# A helical minibinder against a SnoaL-like domain

The target is a SnoaL-like domain-containing protein from Pseudonocardiaceae, and the sequence used here may represent a single domain of it.

Target sequence: MTATPETWIGRYYELCGAKDIDRAMEFWAPEGVLRFANFDPLVGRELIHSTLSELVNSWVKETHTLLNLWELTGGLVAFEMDVAFDRHDGQHVSVPGAAVCRVDGERFLEQRIYVDMAPVFAATAGV

The site includes a target helix carrying Leu47, Ser50, Thr51, Glu54, Leu55, Asn57 and Ser58. Around it lie Phe36, the loop from Phe39 to Val43, Trp59, the loop bearing His88 and Asp89, and the stretch from Met117 to Ala123.

The binder has 84 residues and meets this site with two helices. Its positions 15 to 34 lie within helix 1, and positions 41 to 63 within helix 2.

Starting binder: SERKEEKKEMIKEIKKELRELQEEVFKELAEAANSEDPEEREFAAAIQRILFIMIFLLAQAEQNGDADALEDLKKILDLLMELR

None of these binders has been made or assayed, so all structures and binding effects are computed predictions. Each step makes one replacement in the template, meaning the best design so far, and is judged against it.

## Near the target loops and along helix 2

The first step is Glu42→Lys, early in binder helix 2, where the glutamate rests against target Ala123. Predicted binding is essentially unchanged, and the starting design remains the template. The lysine only grazes Ala123. A target alanine offers no charge to pair with, which may explain why either sign is tolerated.

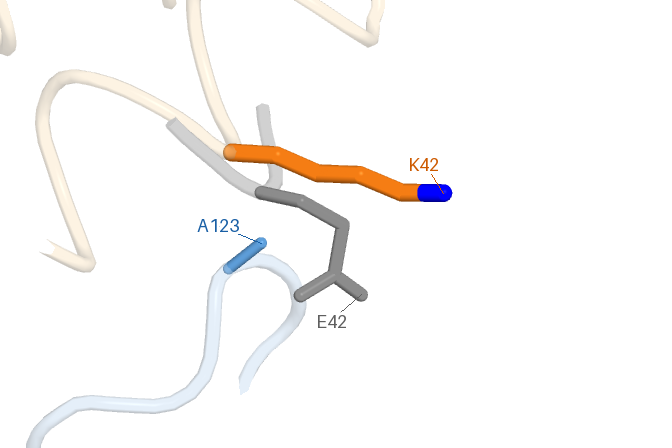
Binder Glu42→Lys beside target Ala123, with the old side chain in gray, the new one in orange and the target in blue. Each close-up shows one of several predicted models, with close polar atoms joined by dashes; a bond that most other predictions lack is treated as absent in the text.

On binder helix 1, Phe26→Met exchanges a ring lying against target His88 for a flexible nonpolar chain. The two designs come out level in the prediction, so Phe26 stays. Methionine also leans on His88, and binder Ile55 gains contact with target Leu55. An aromatic ring does not appear necessary at position 26.

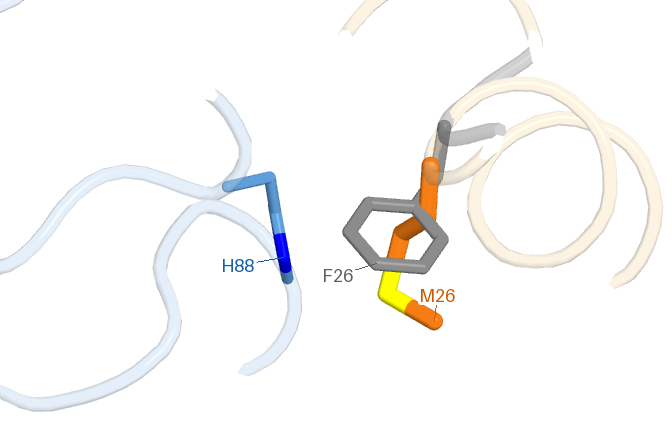
Binder Phe26→Met next to target His88.

Ile50→Arg alters a residue of binder helix 2 that has no consistent contact with the target. This is predicted to impair binding severely and is discarded. The variant cannot be placed reliably on the target, so no contacts explain the result. One possibility is that the isoleucine supports the binder's own fold, which a long, charged side chain could disturb.

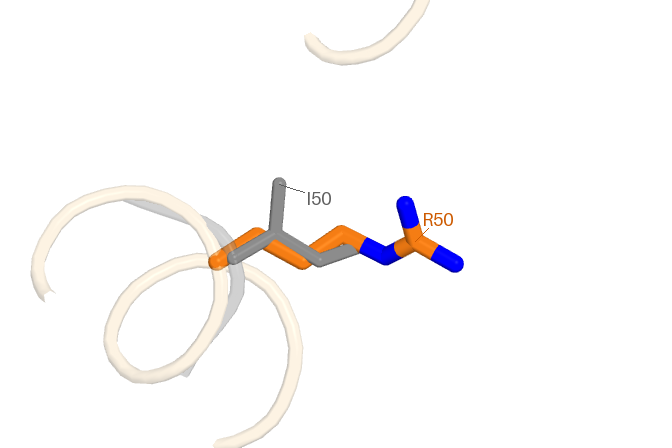
Binder Ile50→Arg, with no target residue near enough to be drawn.

Further along binder helix 2, Ala59→Asn enlarges a side chain that sits against target Thr51. The variant comes out behind in the prediction, and alanine is retained. Asparagine touches target Ser50 and Thr51 and forms hydrogen bonds to Ser50 and Glu54. However, binder Gln63 loses its bond to the backbone of target Pro41 and its packing against Val43. The added bulk may shift this end of the helix, costing more than the new bonds return.

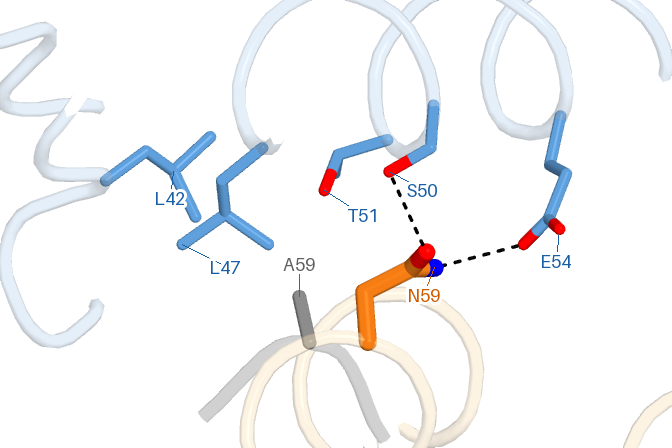
Binder Ala59→Asn among target Leu42, Leu47, Ser50, Thr51 and Glu54.

Phe52→Leu reduces a binder side chain surrounded by target Phe36, Phe39, Leu55, Trp59, Met117 and Phe121. The prediction puts this variant far behind, and the template keeps Phe52. Of those target partners, leucine reaches only Phe121. The broad phenyl ring probably fills this largely aromatic pocket in a way that a shorter, branched side chain cannot, even though both are hydrophobic.

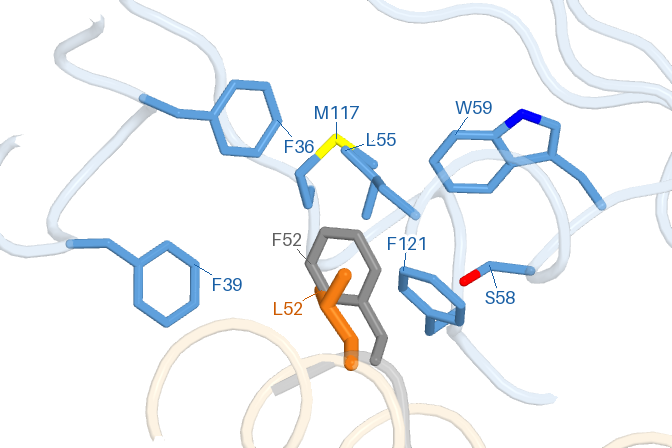
Binder Phe52→Leu with target Phe36, Phe39, Leu55, Ser58, Trp59, Met117 and Phe121.

## Facing the target helix

Arg19→Gln removes the charge from a residue of binder helix 1 that forms a salt bridge with target Glu54. Predicted binding hardly moves, and the arginine stays. Glutamine makes no lasting contact with the target, so the bridge seems to contribute little. This is common for ion pairs near solvent, where water competes for both charges.

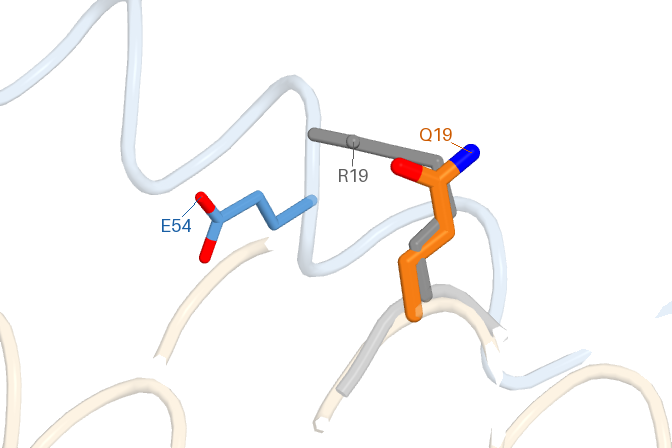
Binder Arg19→Gln opposite target Glu54.

Binder Ile55, on helix 2, also lies against target Glu54, and Ile55→Ala trims it to a methyl group. The replacement is predicted to impair binding and is dropped. Alanine only brushes target Thr51, Glu54 and Leu55. Binder Lys15 gains a hydrogen bond to target Ser50, and binder Ala59 meets target Leu47, but these apparently fail to make up for the lost nonpolar bulk.

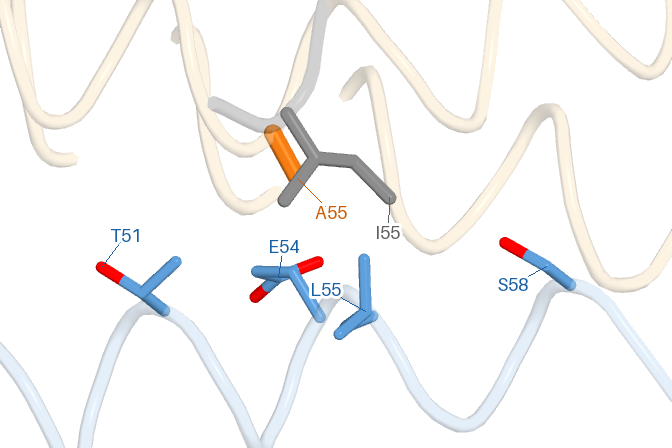
Binder Ile55→Ala with target Thr51, Glu54, Leu55 and Ser58.

At the adjacent binder position, Phe56→Leu replaces a ring that contacts target Phe36, Phe39, Leu42, Thr51 and Leu55. The prediction is about even, leaving the template as it is. Leucine lets go of Leu42 and Thr51 but still covers Phe36, Phe39 and Leu55. Keeping much of the hydrophobic contact probably explains why the same exchange is tolerated here and so costly at binder position 52.

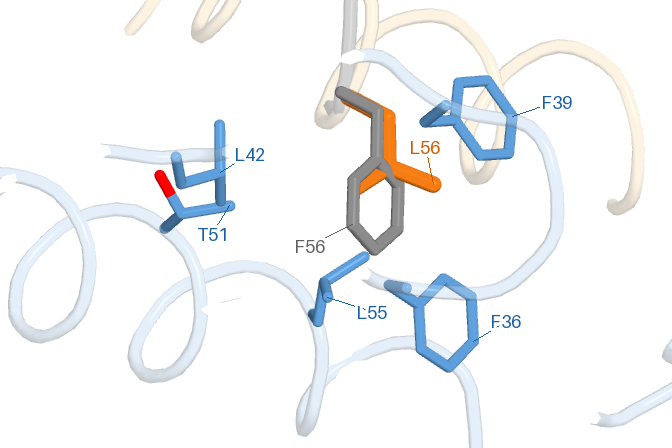
Binder Phe56→Leu with target Phe36, Phe39, Leu42, Thr51 and Leu55.

Ala59→Tyr puts an aromatic ring where the binder's methyl group meets target Thr51. The variant comes out far behind in the prediction and is set aside. No dependable bound arrangement emerges, so its contacts are unknown. Together with the asparagine result, this suggests that there is little room between the binder and the target helix here.

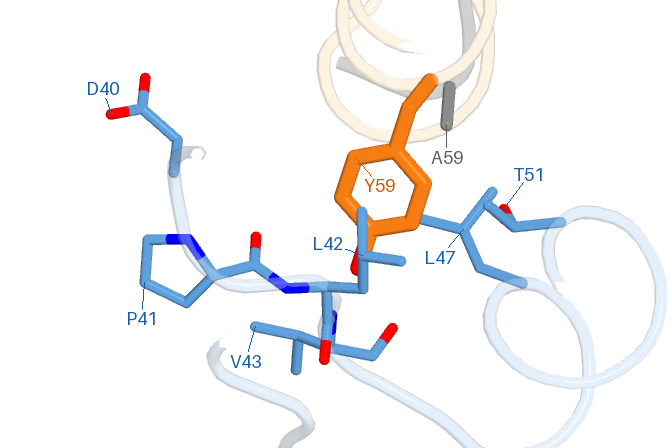
Binder Ala59→Tyr laid onto the template's pose, with target Asp40, Pro41, Leu42, Val43, Leu47 and Thr51.

## The target's His88 loop and binder helix 1

Ala45→Arg lengthens a residue of binder helix 2 that touches target Ala123. It is predicted to impair binding, so Ala45 remains. Arginine keeps that contact and forms a salt bridge with target Asp89, but it also approaches the positive charge of target Arg87. Binder Arg41 meanwhile loses a hydrogen bond to the backbone of target Thr124. Repulsion and local rearrangement plausibly outweigh the new ion pair.

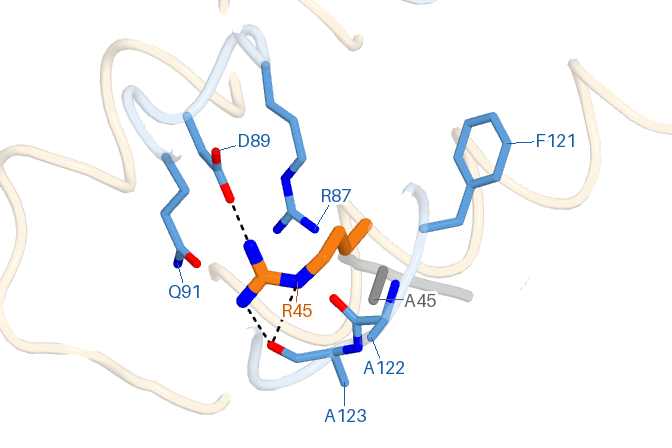
Binder Ala45→Arg with target Arg87, Asp89, Gln91, Phe121, Ala122 and Ala123.

Phe26→Asn places a small amide on binder helix 1, where the ring rests on target His88. This variant comes out ahead in the prediction and becomes the template. Asparagine still lies against His88, and it now forms hydrogen bonds to that histidine and to the backbone of target Asn57.

Elsewhere, binder Gln22 bonds to the backbone of target Glu54, and binder Ala59 reaches target Leu47. Binder Arg41 and Ala45 lose their respective contacts with target Thr124 and Ala123. The likely advantage is that an amide can satisfy polar groups that phenylalanine and methionine merely cover.

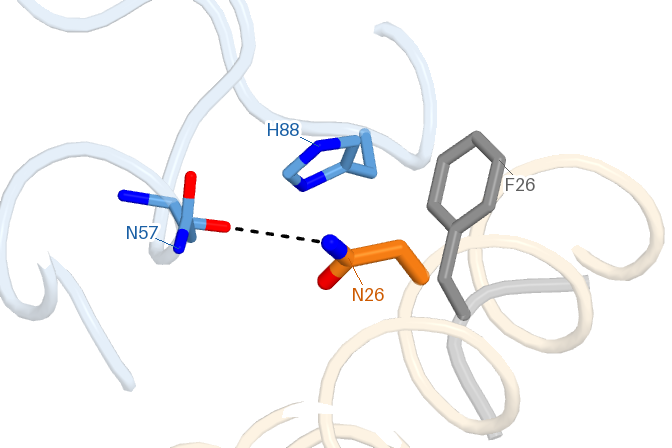
Binder Phe26→Asn with target Asn57 and His88.

With Asn26 in place, Lys15→Thr shortens a residue of binder helix 1 that only skims target Ser50. The change is predicted to impair binding and is not carried forward. Threonine has no regular target partner, and contacts shift along the helix. Binder Lys12 pairs with target Glu46, while binder Glu23 comes near the like charge of target Glu54. Binder Arg19 trades its salt bridge with Glu54 for simple packing, and binder Gln22 and Asn26 lose their hydrogen bonds to the target's Glu54 backbone and His88, respectively. The cost therefore seems indirect, arising from how helix 1 sits.

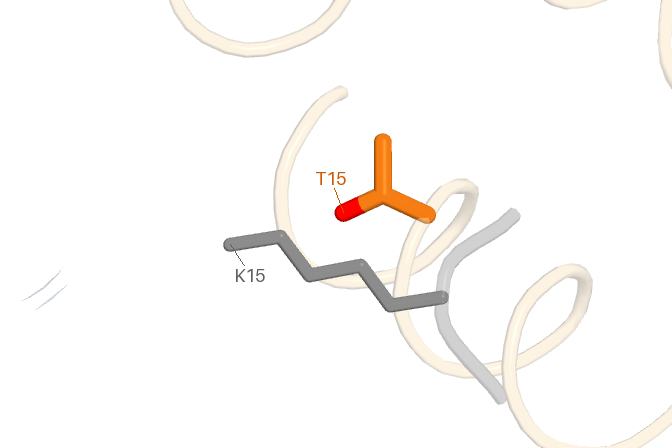
Binder Lys15→Thr, with the old binder laid onto the new pose and no target residue close enough to draw.

Ala30→Thr adds a hydroxyl and some bulk to binder helix 1, where alanine lightly touches target His88 and Asp89. The prediction shows no real difference, and Ala30 stays. Threonine forms a hydrogen bond to the His88 backbone, which may only repay the cost of taking both groups away from water.

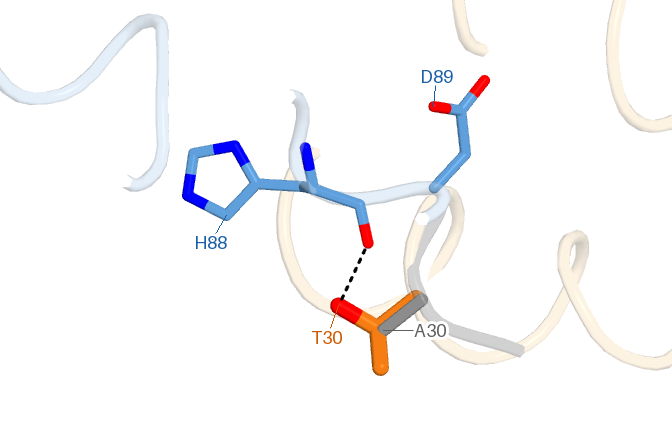
Binder Ala30→Thr beside target His88 and Asp89.

## The target's Asp40 loop and Phe121

Gln60→Ser shortens a polar residue of binder helix 2 that lies against target Asp40. Predicted binding holds steady, and the template is unchanged. Serine both touches Asp40 and forms a hydrogen bond to it. Binder Phe52 gains contact with target Phe39, while binder Ala59 loses target Thr51. Either neutral polar side chain seems adequate beside this carboxylate.

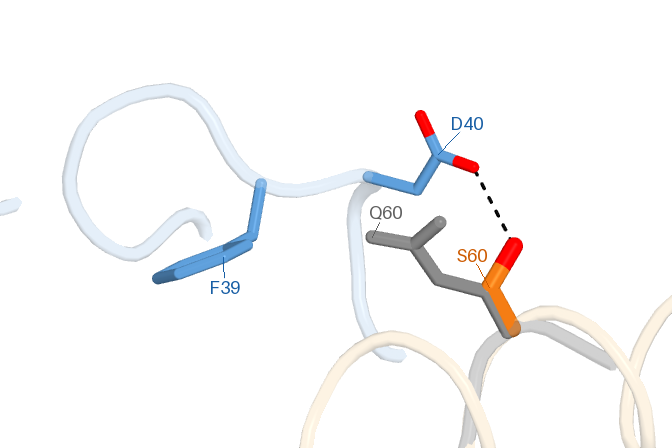
Binder Gln60→Ser with target Phe39 and Asp40.

One turn further along the binder, Gln63→Phe replaces an amide that bonds to the backbone of target Pro41 and Val43 and rests against Val43 and Leu47. Neither design comes out clearly ahead in the prediction, so glutamine is kept. The ring preserves the packing but cannot make those bonds.

Binder Gln60 now bonds to the target's Pro41 backbone, and binder Ala45 and Phe52 gain target Ala123 and Phe39, respectively. Binder Leu29 and Ala59 lose target Asp89 and Thr51. These gains and losses appear to cancel.

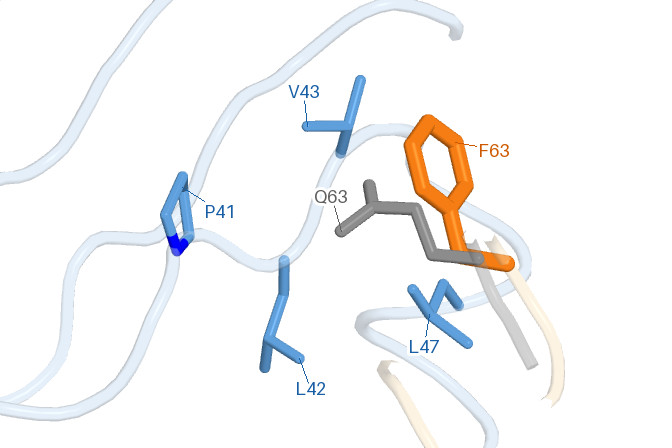
Binder Gln63→Phe with target Pro41, Leu42, Val43 and Leu47.

Arg49→Glu reverses the charge of a residue of binder helix 2 that leans on target Phe121. This replacement is predicted to improve binding, and Glu49 joins Asn26 in the template. Glutamate still contacts Phe121. Binder Arg19, Gln22 and Ala45 gain packing against target Glu54, Asn57 and Ala123, respectively, while binder Gln22 and Gln48 lose hydrogen bonds to the target backbone at Glu54 and Ser58. Glutamate finds no charged partner on the target, and the contacts give no clear explanation for the gain.

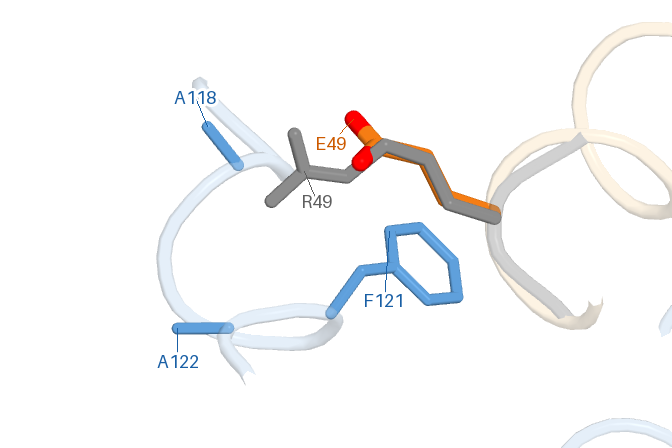
Binder Arg49→Glu near target Ala118, Phe121 and Ala122.

## The target helix and the neighboring aromatic patch

Lys15→Arg keeps a long, positive side chain on binder helix 1, where lysine just reaches target Ser50. The variant is level with the template in the prediction, and lysine stays. Arginine settles against target Glu54, while binder Arg19 loses its packing there. Set beside the threonine result, this suggests that length, positive charge or compatibility with a helix matters more here than a particular contact.

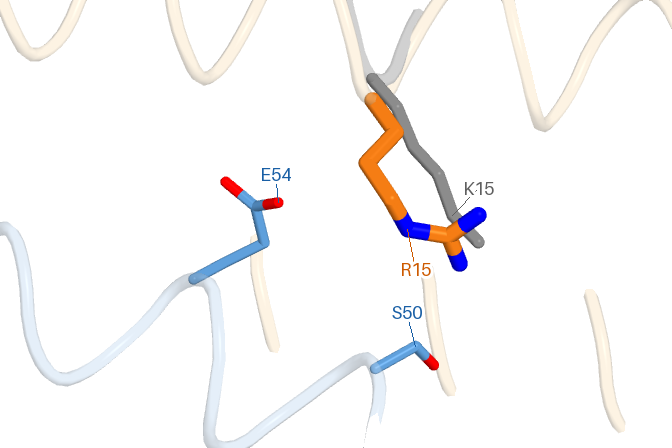
Binder Lys15→Arg with target Ser50 and Glu54.

Phe56→Trp enlarges the binder ring that meets target Phe36, Phe39, Leu42, Thr51 and Leu55. Binding is predicted to stay much the same, and Phe56 is retained. Tryptophan keeps all those partners and adds target Leu34. Since leucine, phenylalanine and tryptophan fare alike, this patch seems to accept hydrophobic side chains of quite different sizes.

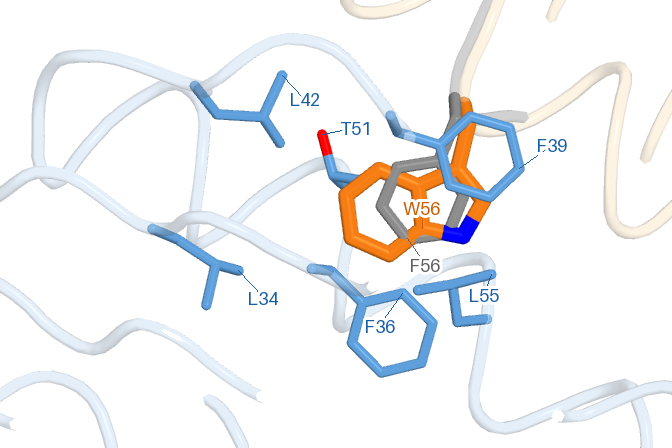
Binder Phe56→Trp with target Leu34, Phe36, Phe39, Leu42, Thr51 and Leu55.

Ala59→Arg introduces a long, flexible side chain where the binder's alanine now touches target Leu42, Leu47 and Thr51. It is predicted to impair binding greatly and is rejected. Arginine lies against target Leu47, Ser50 and Thr51 and bonds to both the side chain and backbone of Ser50. Contact with Leu42 disappears, and binder Arg19 and Ala45 lose their packing against target Glu54 and Ala123. As with asparagine and tyrosine, the likely problem is bulk where the two proteins approach closely.

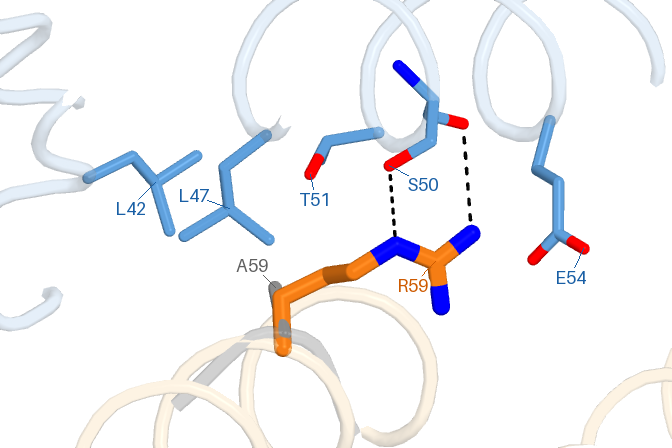
Binder Ala59→Arg among target Leu42, Leu47, Ser50, Thr51 and Glu54.

## The whole interface

The best design carries Phe26→Asn and Arg49→Glu. It comes out far ahead of the starting binder in the prediction, and its interface is modelled with confidence.

Final binder: SERKEEKKEMIKEIKKELRELQEEVNKELAEAANSEDPEEREFAAAIQEILFIMIFLLAQAEQNGDADALEDLKKILDLLMELR

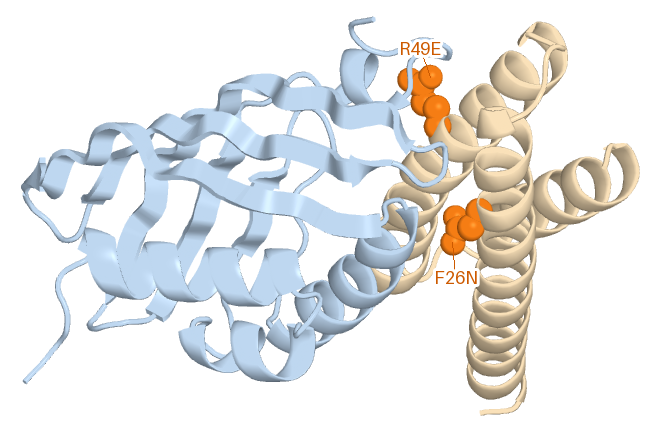
The final complex, with the target in pale blue, the binder in pale orange and the changed side chains, Asn26 and Glu49, as orange spheres.

The predictions favor a hydrophobic face on binder helix 2. They call for phenylalanine at position 52 to fill the target's aromatic pocket, a substantial nonpolar side chain such as isoleucine at 55, and a small one, alanine, at 59. Position 56 accommodates hydrophobic residues from leucine to tryptophan.

Around that face, they favor asparagine at binder position 26, within hydrogen-bonding reach of target His88 and the Asn57 backbone. They also prefer glutamate to arginine at 49, and lysine or arginine to threonine at 15. Binder positions 19, 30, 42, 60 and 63 each tolerate the one alternative tried.

For predicted binding, the binder changes to avoid are shrinking Phe52 or Ile55, enlarging Ala59, and placing arginine at position 50 or at position 45, near target Arg87. An added hydrogen bond or salt bridge seems to be of little use against this target if it comes with crowding or a nearby like charge.